# Fitting a nanobody to the helices of a DUF465 protein

A lone phenylalanine sits among the mostly charged and polar side chains of a helical site on our target, a DUF465 domain-containing protein from Chloracidobacterium. Here we follow a nanobody as it is edited against that site. Every structure, and every gain, loss or tie, is estimated by computation rather than measured.

Target sequence: MSLATLEALRQQLFQTHAEYRSLVREHQRAEARLQEILALSHPRPDEIEESALLKRRKLYLKDRMEEILRRHQVEVAV

Starting nanobody: QGQLVESGGGLVQPGGSLRLSCADAGDFFDIFTMAWYRQAPGKERELVARILTSGFTIYADFVKGRFTISRDNAKSTLYLQMNSLKPEDTAMYYCARRLFEDEPYDYWGQGTRVTVSA

Folding the sequences together gives this model.
């Protein structure tokens, strides 16, 4: 699938699919906090632990979003 | 579909300032990471700055506090305030957007030219 087609499908899902919208917004929140921690020169142990949790959270959220995307692609292609 | 239009480029003397704008005609501006890139003739395109959906900013090392990236989600517009301009800053400046940091940018603007010369 082309990048333009992928982006269009994501926009359609964002407009019409409540769970997808929620996953995207949660992912963006986790990403922003992670980038703040990564910018610290001397993160504390609790910040290091938080960064690891955020990385796992982002992976989970992305997997959920990809599942929704794949399901929608199959339904459209049939 | 996204459509990005840069503006604000021009000719300026060393030490001068310019403010670049990038209007996003697409929906849902607030969920995209936005960036400015630049490309001088014969050189590769390079990152200038990124701004996340939270407003958190990331700058290339050569910026050294001279440029400020910002976004106005209500106007669906990205900005780059460029101060203390040097001849080395002469380039085509492009805005770009993407949803995820580990993926290619979805859309690029046409660019706006910045020329810094005495």
């Amino acid at each position: 699938m082309s990048l333009a087609t992928l982006e269009a499908l994501r926009q359609q899902l964002f407009q019409t699919h409540a769970e997808y919208r929620s996953l995207v917004r949660e992912h963006q929140r986790a990403e922003a906090r992670l980038q703040e921690i990564l910018a610290l020169s001397h993160p504390r142990p609790d910040e290091i632990e938080e960064s690891a949790l955020l990385k796992r959270r982002k992976l989970y959220l992305k997997d959920r979003m990809e599942e929704i995307l794949r399901r929608h692609q199959v339904e459209v292609a049939v | 579909q996204g459509q990005l239009v840069e503006s604000g480029g021009g000719l300026v003397q060393p030490g001068g300032s310019l403010r670049l704008s990038c209007a996003d005609a697409g929906d849902f501006f607030d969920i995209f990471t936005m960036a400015w890139y630049r490309q001088a003739p014969g050189k590769e395109r390079e990152l200038v700055a990124r701004i996340l959906t939270s407003g958190f900013t990331i700058y290339a090392d050569f910026v050294k506090g001279r440029f400020t990236i910002s976004r106005d989600n209500a106007k669906s517009t990205l900005y780059l305030q460029m101060n203390s301009l040097k001849p080395e800053d002469t380039a085509m400046y492009y805005c770009a957007r993407r949803l995820f940091e580990d993926e290619p940018y979805d859309y690029w603007g046409q660019g706006t030219r910045v020329t810094v010369s005495a």

Numbering runs sequentially along each chain. The nanobody's first binding loop, CDR1, covers that phenylalanine, Phe14. CDR2 lies along target Gln28 to Ala39, and CDR3 reaches target Glu7, Arg10 and Lys62. Each trial makes one or more replacements in the best design so far, called the parent, and is compared with it.

## CDR3 and the surface around target Phe14

What happens when CDR3 receives Arg97Asn and Phe100Trp together? The design ranks far worse and is set aside. In the parent, binder Arg97 forms a salt bridge with target Glu7, while Phe100 nestles among target Arg10, His27, Lys62 and Met65. The variant cannot be placed reliably on the target, so the lost charge, the larger ring or both could be responsible.

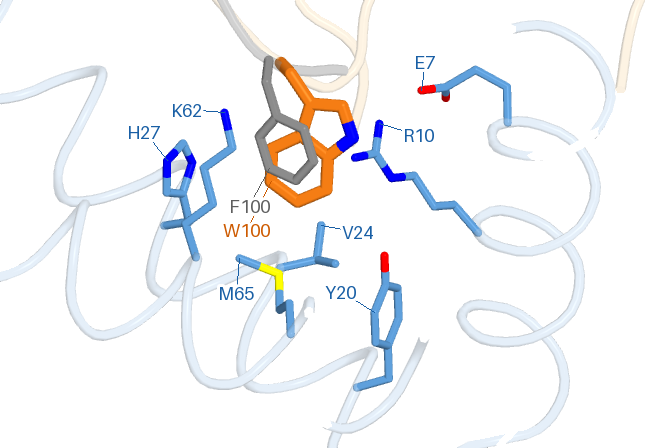
Phe100Trp, with the old side chain in gray, the new one in orange, and target residues including Arg10, His27, Lys62 and Met65 in blue. Here and below, any dashes link polar atoms that lie close in one sampled model; the description keeps to bonds found in a majority of the models.

Does Ile31Leu in CDR1 make a difference? It ranks better and becomes the parent. Leucine keeps isoleucine's contacts with target Phe14 and Val24 and the backbone hydrogen bond to Gln28, and it also reaches Arg25. Nearby, binder Phe32 now meets target Phe14, and binder Leu99 meets Arg10 and Phe14. Moving the side chain's branch one carbon outward probably lets this hydrophobic cluster settle more snugly.

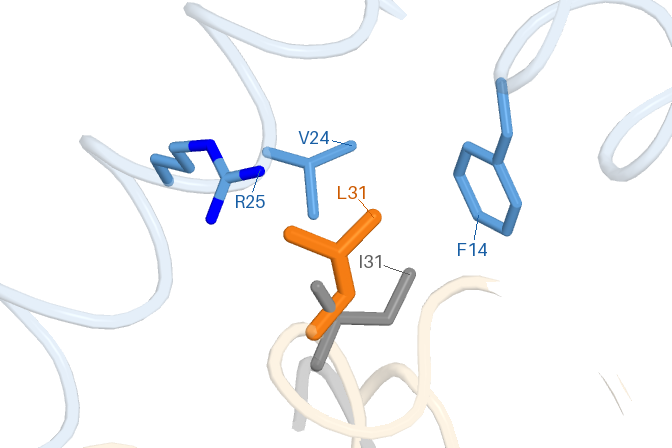
Ile31Leu beside target Phe14, Val24 and Arg25.

How does Leu99Phe in CDR3 fare? The modelled interface deteriorates sharply. The ring stays against target Arg10 but gives up leucine's contact with Phe14 and its backbone hydrogen bond to Gln28. CDR1 loosens as well: Asp30 loses its salt bridge to target Arg25, Leu31 leaves Val24, and Phe32 leaves Phe14. In this setting, the extra bulk seems to displace its neighbours without compensation.

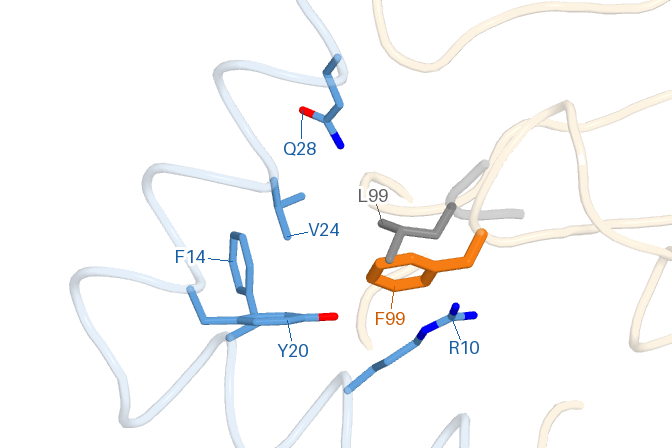
Leu99Phe with target Arg10, Phe14, Val24 and Gln28.

## CDR2 and the acidic stretch of CDR3

What about Phe56Tyr in CDR2, with Glu101Asp and Glu103Asp in CDR3? This combination ranks far worse. Tyr56 keeps the contacts with target Gln35 and Glu36 and adds a hydrogen bond to the Gln35 backbone. However, where Glu101 rested against target Glu31, Asp101 brings like charges close, and Asp103 bridges to target Arg10 but no longer to Lys62. The shorter acids are plausible culprits, though neither is tested alone.

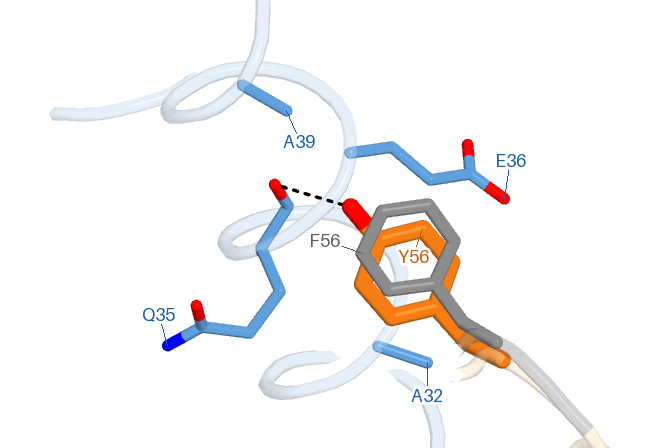
Phe56Tyr near target Ala32, Gln35, Glu36 and Ala39.

## The middle of the site

Does pairing Leu99Phe with Phe28Ile in CDR1 change the picture? The pair also ranks far worse than the parent. Binder position 28 trades target Phe14 and Gln15 for Gln11, and Phe99 again holds only Arg10. CDR1 loses touch with target Val24 and Arg25. New contacts, from binder Phe32 to target Glu7 and binder Asp106 to target Leu3, apparently fail to make up the difference.

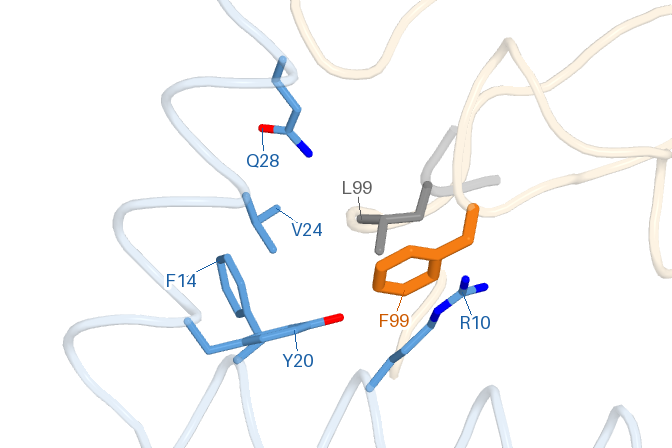
Leu99Phe among target Arg10, Phe14, Tyr20, Val24 and Gln28.

What do Thr53Val in CDR2 and Leu99Lys in CDR3 bring? The modelled interface deteriorates. Valine touches target Gln28 as threonine did, while lysine retains Phe14 and the backbone hydrogen bond to Gln28 but leaves Arg10. Binder Phe100 also loses Arg10, and Asp102 loses its salt bridge to target Lys62, although CDR1 gains contact with Arg21. A positive charge near the target's arginine may unsettle CDR3, but the two replacements are not separated.

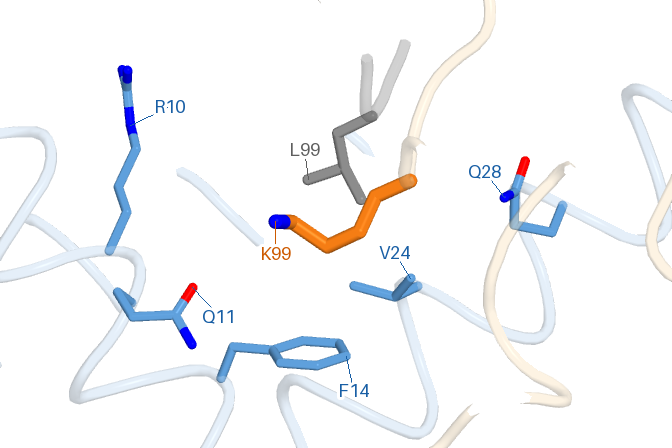
Leu99Lys with target Arg10, Gln11, Phe14 and Gln28.

And Phe28Ile by itself? It ranks far worse. Isoleucine still touches target Phe14 but no longer Gln15, and binder Phe32 loses its own contact with Phe14. The broad aromatic ring appears to support the way CDR1 sits in this parent.

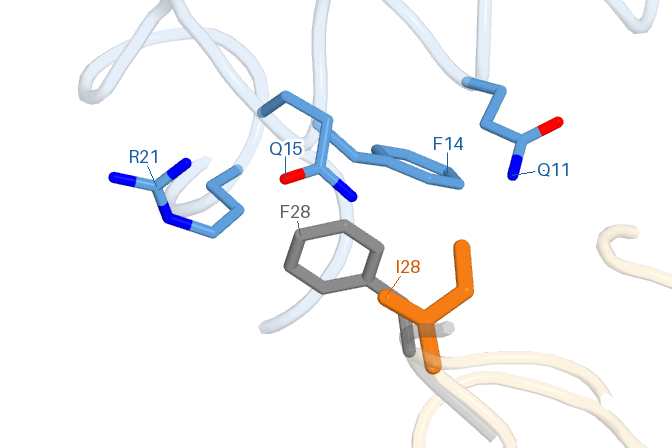
Phe28Ile beside target Gln11, Phe14, Gln15 and Arg21.

## Across the three loops

How does the design respond to Asp27Glu, Leu52Ile and Glu103Tyr, one in each loop? It ranks far worse, with no dependable model of the complex. In the parent, Asp27 hydrogen-bonds to target Gln15, Leu52 rests on Ala32 and Gln35, and Glu103 pairs with Arg10 and Lys62. Removing that last charge is the most drastic chemical change, though any of the three could contribute.

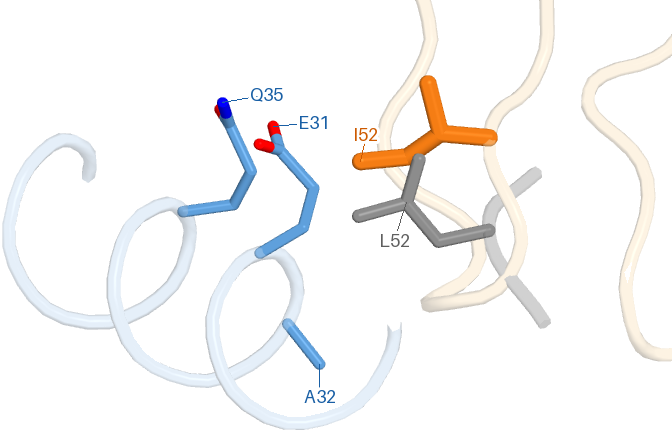
Leu52Ile near target Glu31, Ala32 and Gln35.

What if Leu52Ile comes with Phe56Pro and Leu99Val instead? The result ranks worse than the parent. Ile52 only grazes the target helix that leucine rested on, and Pro56 touches target Ala32 in place of Gln35 and Glu36. Val99 preserves leucine's contacts, including the backbone hydrogen bond. Thinner packing by CDR2 is therefore the likelier explanation.

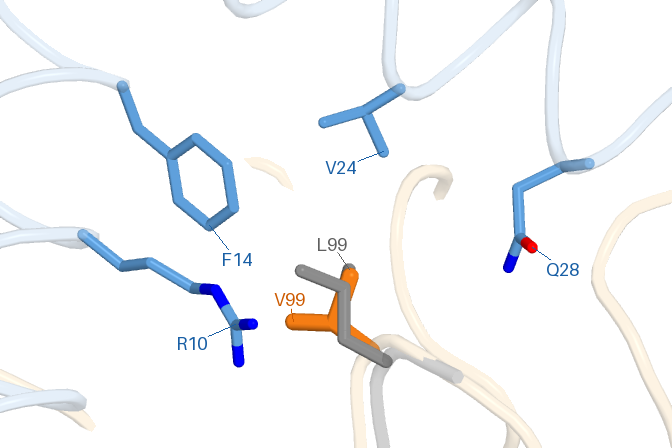
Leu99Val with target Arg10, Phe14, Val24 and Gln28.

## The basic patch at target Arg10 and Lys62

What does Glu103Trp alone do in CDR3? The design ranks far worse, and its position on the target becomes uncertain. Glutamate forms salt bridges with target Arg10 and Lys62, which a bulky, neutral tryptophan cannot reproduce. Together with the aspartate and tyrosine variants, this suggests that both charge and reach matter here.

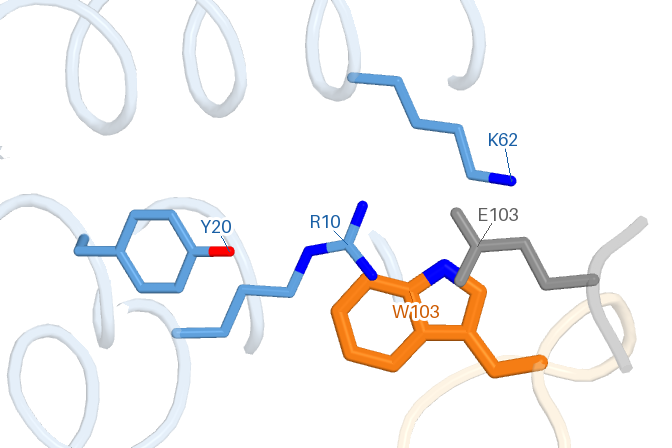
Glu103Trp beside target Arg10, Tyr20 and Lys62.

How about the nearby pair Phe100Gln and Asp102Tyr? These too rank far worse, leaving no trustworthy structure to inspect. The first removes the ring lying among target Arg10, His27, Lys62 and Met65, and the second removes an acid paired with Lys62. Either loss could explain the result.

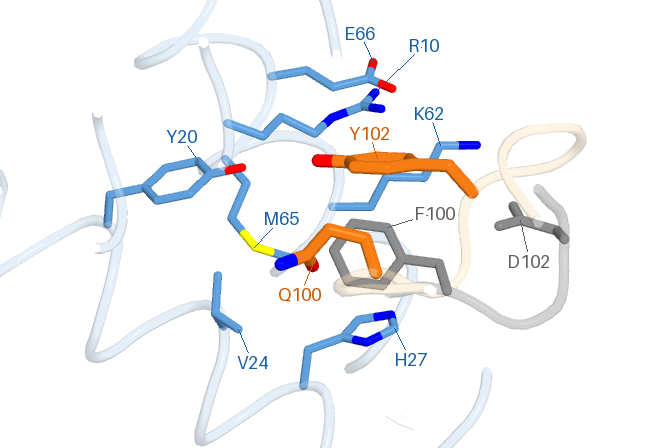
Phe100Gln and Asp102Tyr with target Arg10, His27, Lys62, Met65 and Glu66.

## The edge of CDR2

Does Ile58Leu matter? The ranking is essentially unchanged, and the parent stays. Isoleucine lies against target Gln35, whereas leucine just brushes Gln35 and Ala39. This peripheral contact seems to contribute little.

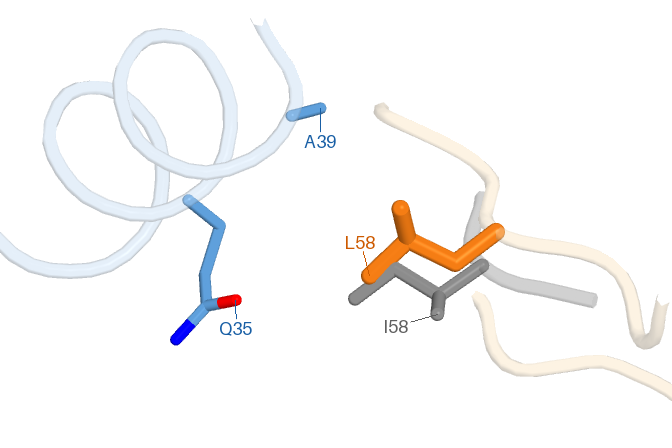
Ile58Leu near target Gln35 and Ala39.

## CDR1 over target Phe14

What follows from Phe28Leu and the reversion Leu31Ile, plus Tyr105Phe in CDR3? The modelled interface deteriorates greatly. Both CDR1 residues still touch target Phe14, but position 28 loses Gln15 and position 31 loses Val24 and Arg25. Binder Phe32 comes away from Phe14 too. Position 105, which only skimmed target Leu3, now has no consistent partner.

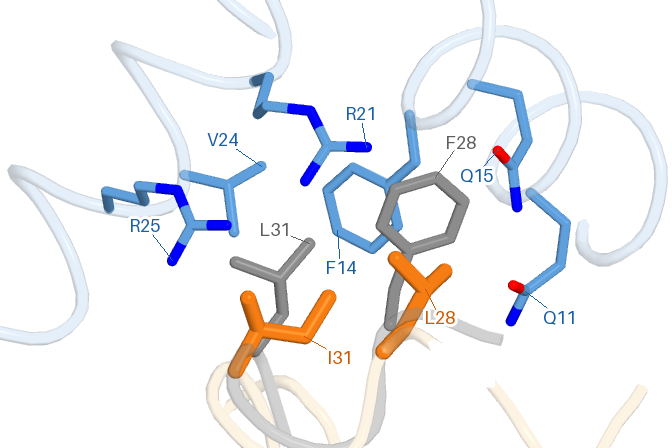
Leu31Ile and Phe28Leu with target Phe14, Gln15, Val24 and Arg25.

Do Phe28Leu and Leu31Ile behave differently with Tyr105 left alone? They again rank far worse, so the drop does not require Tyr105Phe. This time Leu28 reaches target Gln11, Phe14 and Gln15, yet Ile31 still misses Val24 and Arg25, and binder Phe32 and Leu99 both lose Phe14. That fits the earlier preference for leucine at 31, although Leu28 may share the blame.

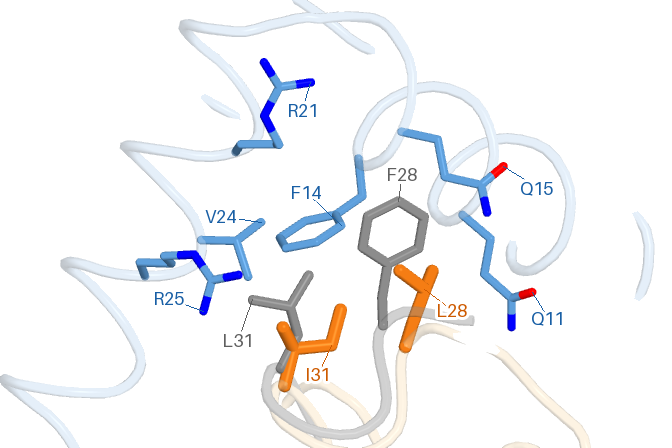
Leu31Ile and Phe28Leu among target Gln11, Phe14, Gln15, Val24 and Arg25.

What if Phe28Leu and Leu31Phe move the ring along CDR1, with Arg98Gly added in CDR3? The variant ranks far worse and yields no convincing complex. A ring may crowd the space that Leu31 fills by target Phe14, Val24 and Arg25. Binder Arg98 has no regular target contact, but glycine could make its loop floppier. The trial cannot distinguish these possibilities.

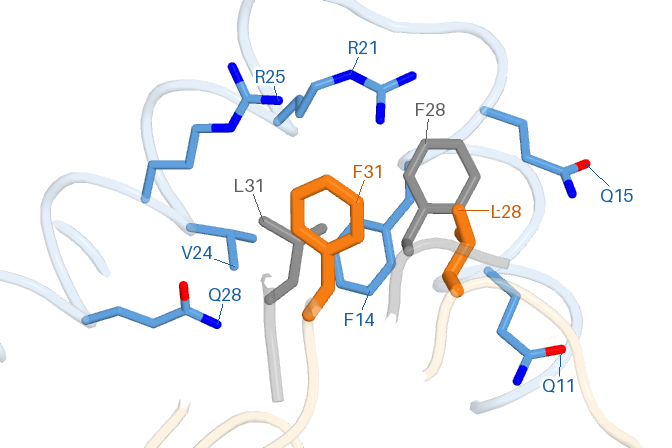
Leu31Phe and Phe28Leu near target Phe14, Gln15, Val24, Arg25 and Gln28.

## Along CDR3 and back to CDR1

What is the effect of Phe100Arg alone? It ranks far worse, and no reliable arrangement of the two proteins emerges. The parent's ring lies against target His27, Met65, Arg10 and Lys62. Arginine and lysine offer hydrocarbon stems for such packing, but their charged tips would be expected to repel an incoming arginine.

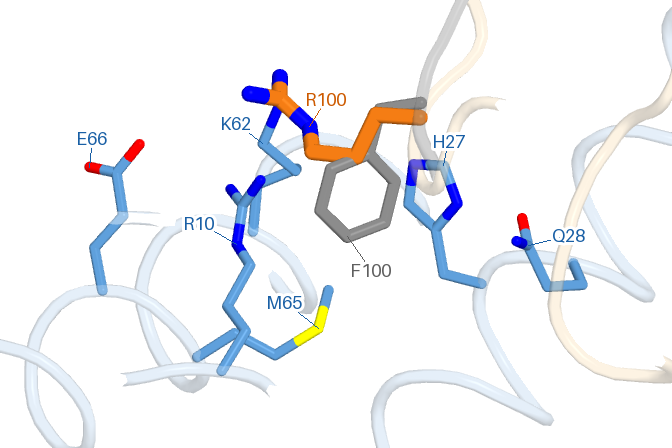
Phe100Arg laid onto the earlier design's pose, with target Arg10, His27, Lys62 and Met65.

How do Phe28Ile and Leu99Phe fare alongside Asp106Thr in CDR3? The modelled interface improves, and all three enter the new parent. Where Asp106 only skimmed target Leu3, threonine sits against Leu3, Ala4 and Glu7 and hydrogen-bonds to Glu7. Ile28 keeps target Gln15 and gains a backbone hydrogen bond to Gln11, while Phe99 touches Arg10 and Val24. Both leave Phe14, and CDR1 gives up Val24 and Arg25 as its Phe32 gains Glu7 and Gln11.

The same pair without Asp106Thr ranks far worse, so threonine makes the difference in this background. Replacing an acid near target Glu7 with a neutral hydrogen-bonding group probably lets the binder lean toward that part of the helix.

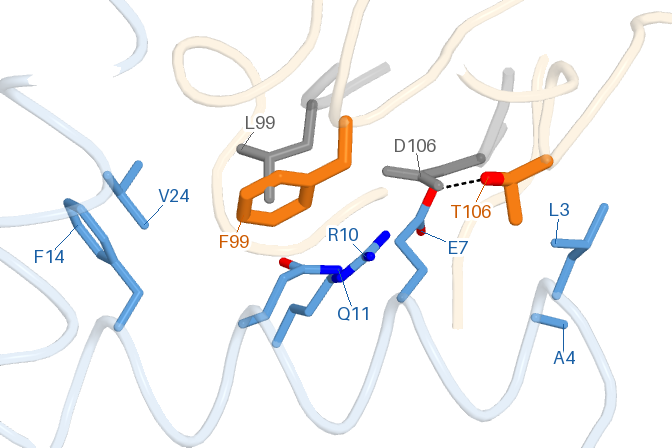
Leu99Phe and Asp106Thr with target Leu3, Ala4, Glu7, Arg10 and Val24.

What comes of Asp30Thr in CDR1 and Thr57Ala in CDR2? The design ranks better, and both are kept. Asp30, having lost its salt bridge to target Arg25, only brushes Gln28 in the parent, whereas Thr30 makes a backbone hydrogen bond to it. Position 57 has no persistent target contact before or after. The new bond may explain the gain, but neither replacement is tested alone.

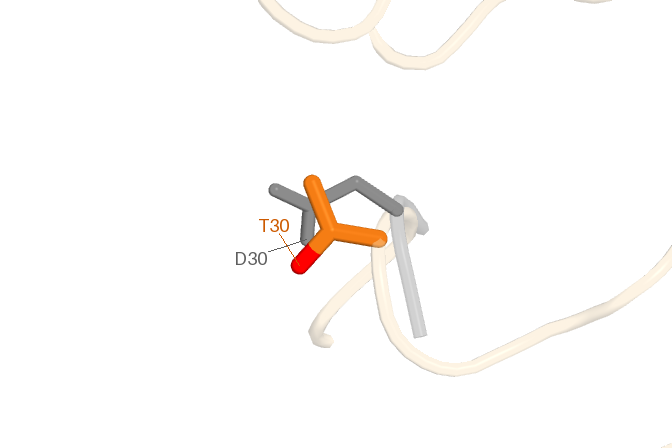
Asp30Thr, with no target residue close enough to be drawn.

## The whole interface

The best design carries Phe28Ile, Asp30Thr, Ile31Leu, Thr57Ala, Leu99Phe and Asp106Thr. It ranks far better than the starting nanobody, and its interface is predicted with confidence.

Final sequence: QGQLVESGGGLVQPGGSLRLSCADAGDIFTLFTMAWYRQAPGKERELVARILTSGFAIYADFVKGRFTISRDNAKSTLYLQMNSLKPEDTAMYYCARRFFEDEPYTYWGQGTRVTVSA

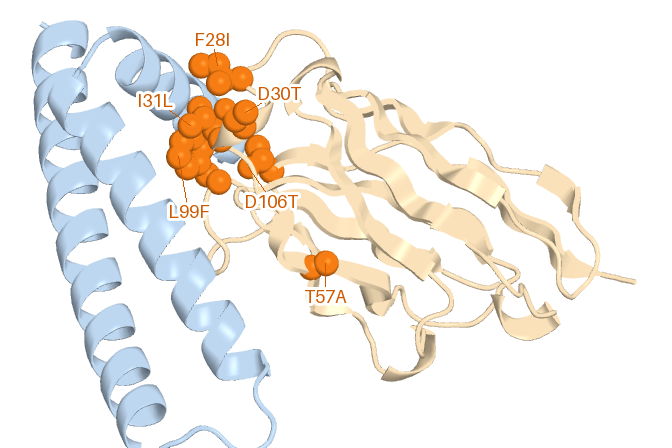
The final complex, with the target in pale blue, the binder in pale orange and side chains that differ from the start as orange spheres.

What does this target want from a binder? At its Arg10 and Lys62 patch, the predictions favor phenylalanine at binder position 100, a full-length glutamate at 103 and, less directly tested, aspartate at 102. Near target Glu7, they favor a neutral threonine at 106 alongside the retained Arg97 salt bridge. Leucine at 31 suits target Phe14, while binder Leu52 and Phe56 cover the helix around Gln35. Ile28 and Phe99 are favored only in company with Thr106, and Thr30 is supported only as a pair with Ala57.

The predictions argue against shortening or neutralizing the acids at binder positions 101 to 103, exchanging the ring at 100, thinning the CDR2 packing, and bringing positive charge close to target Arg10.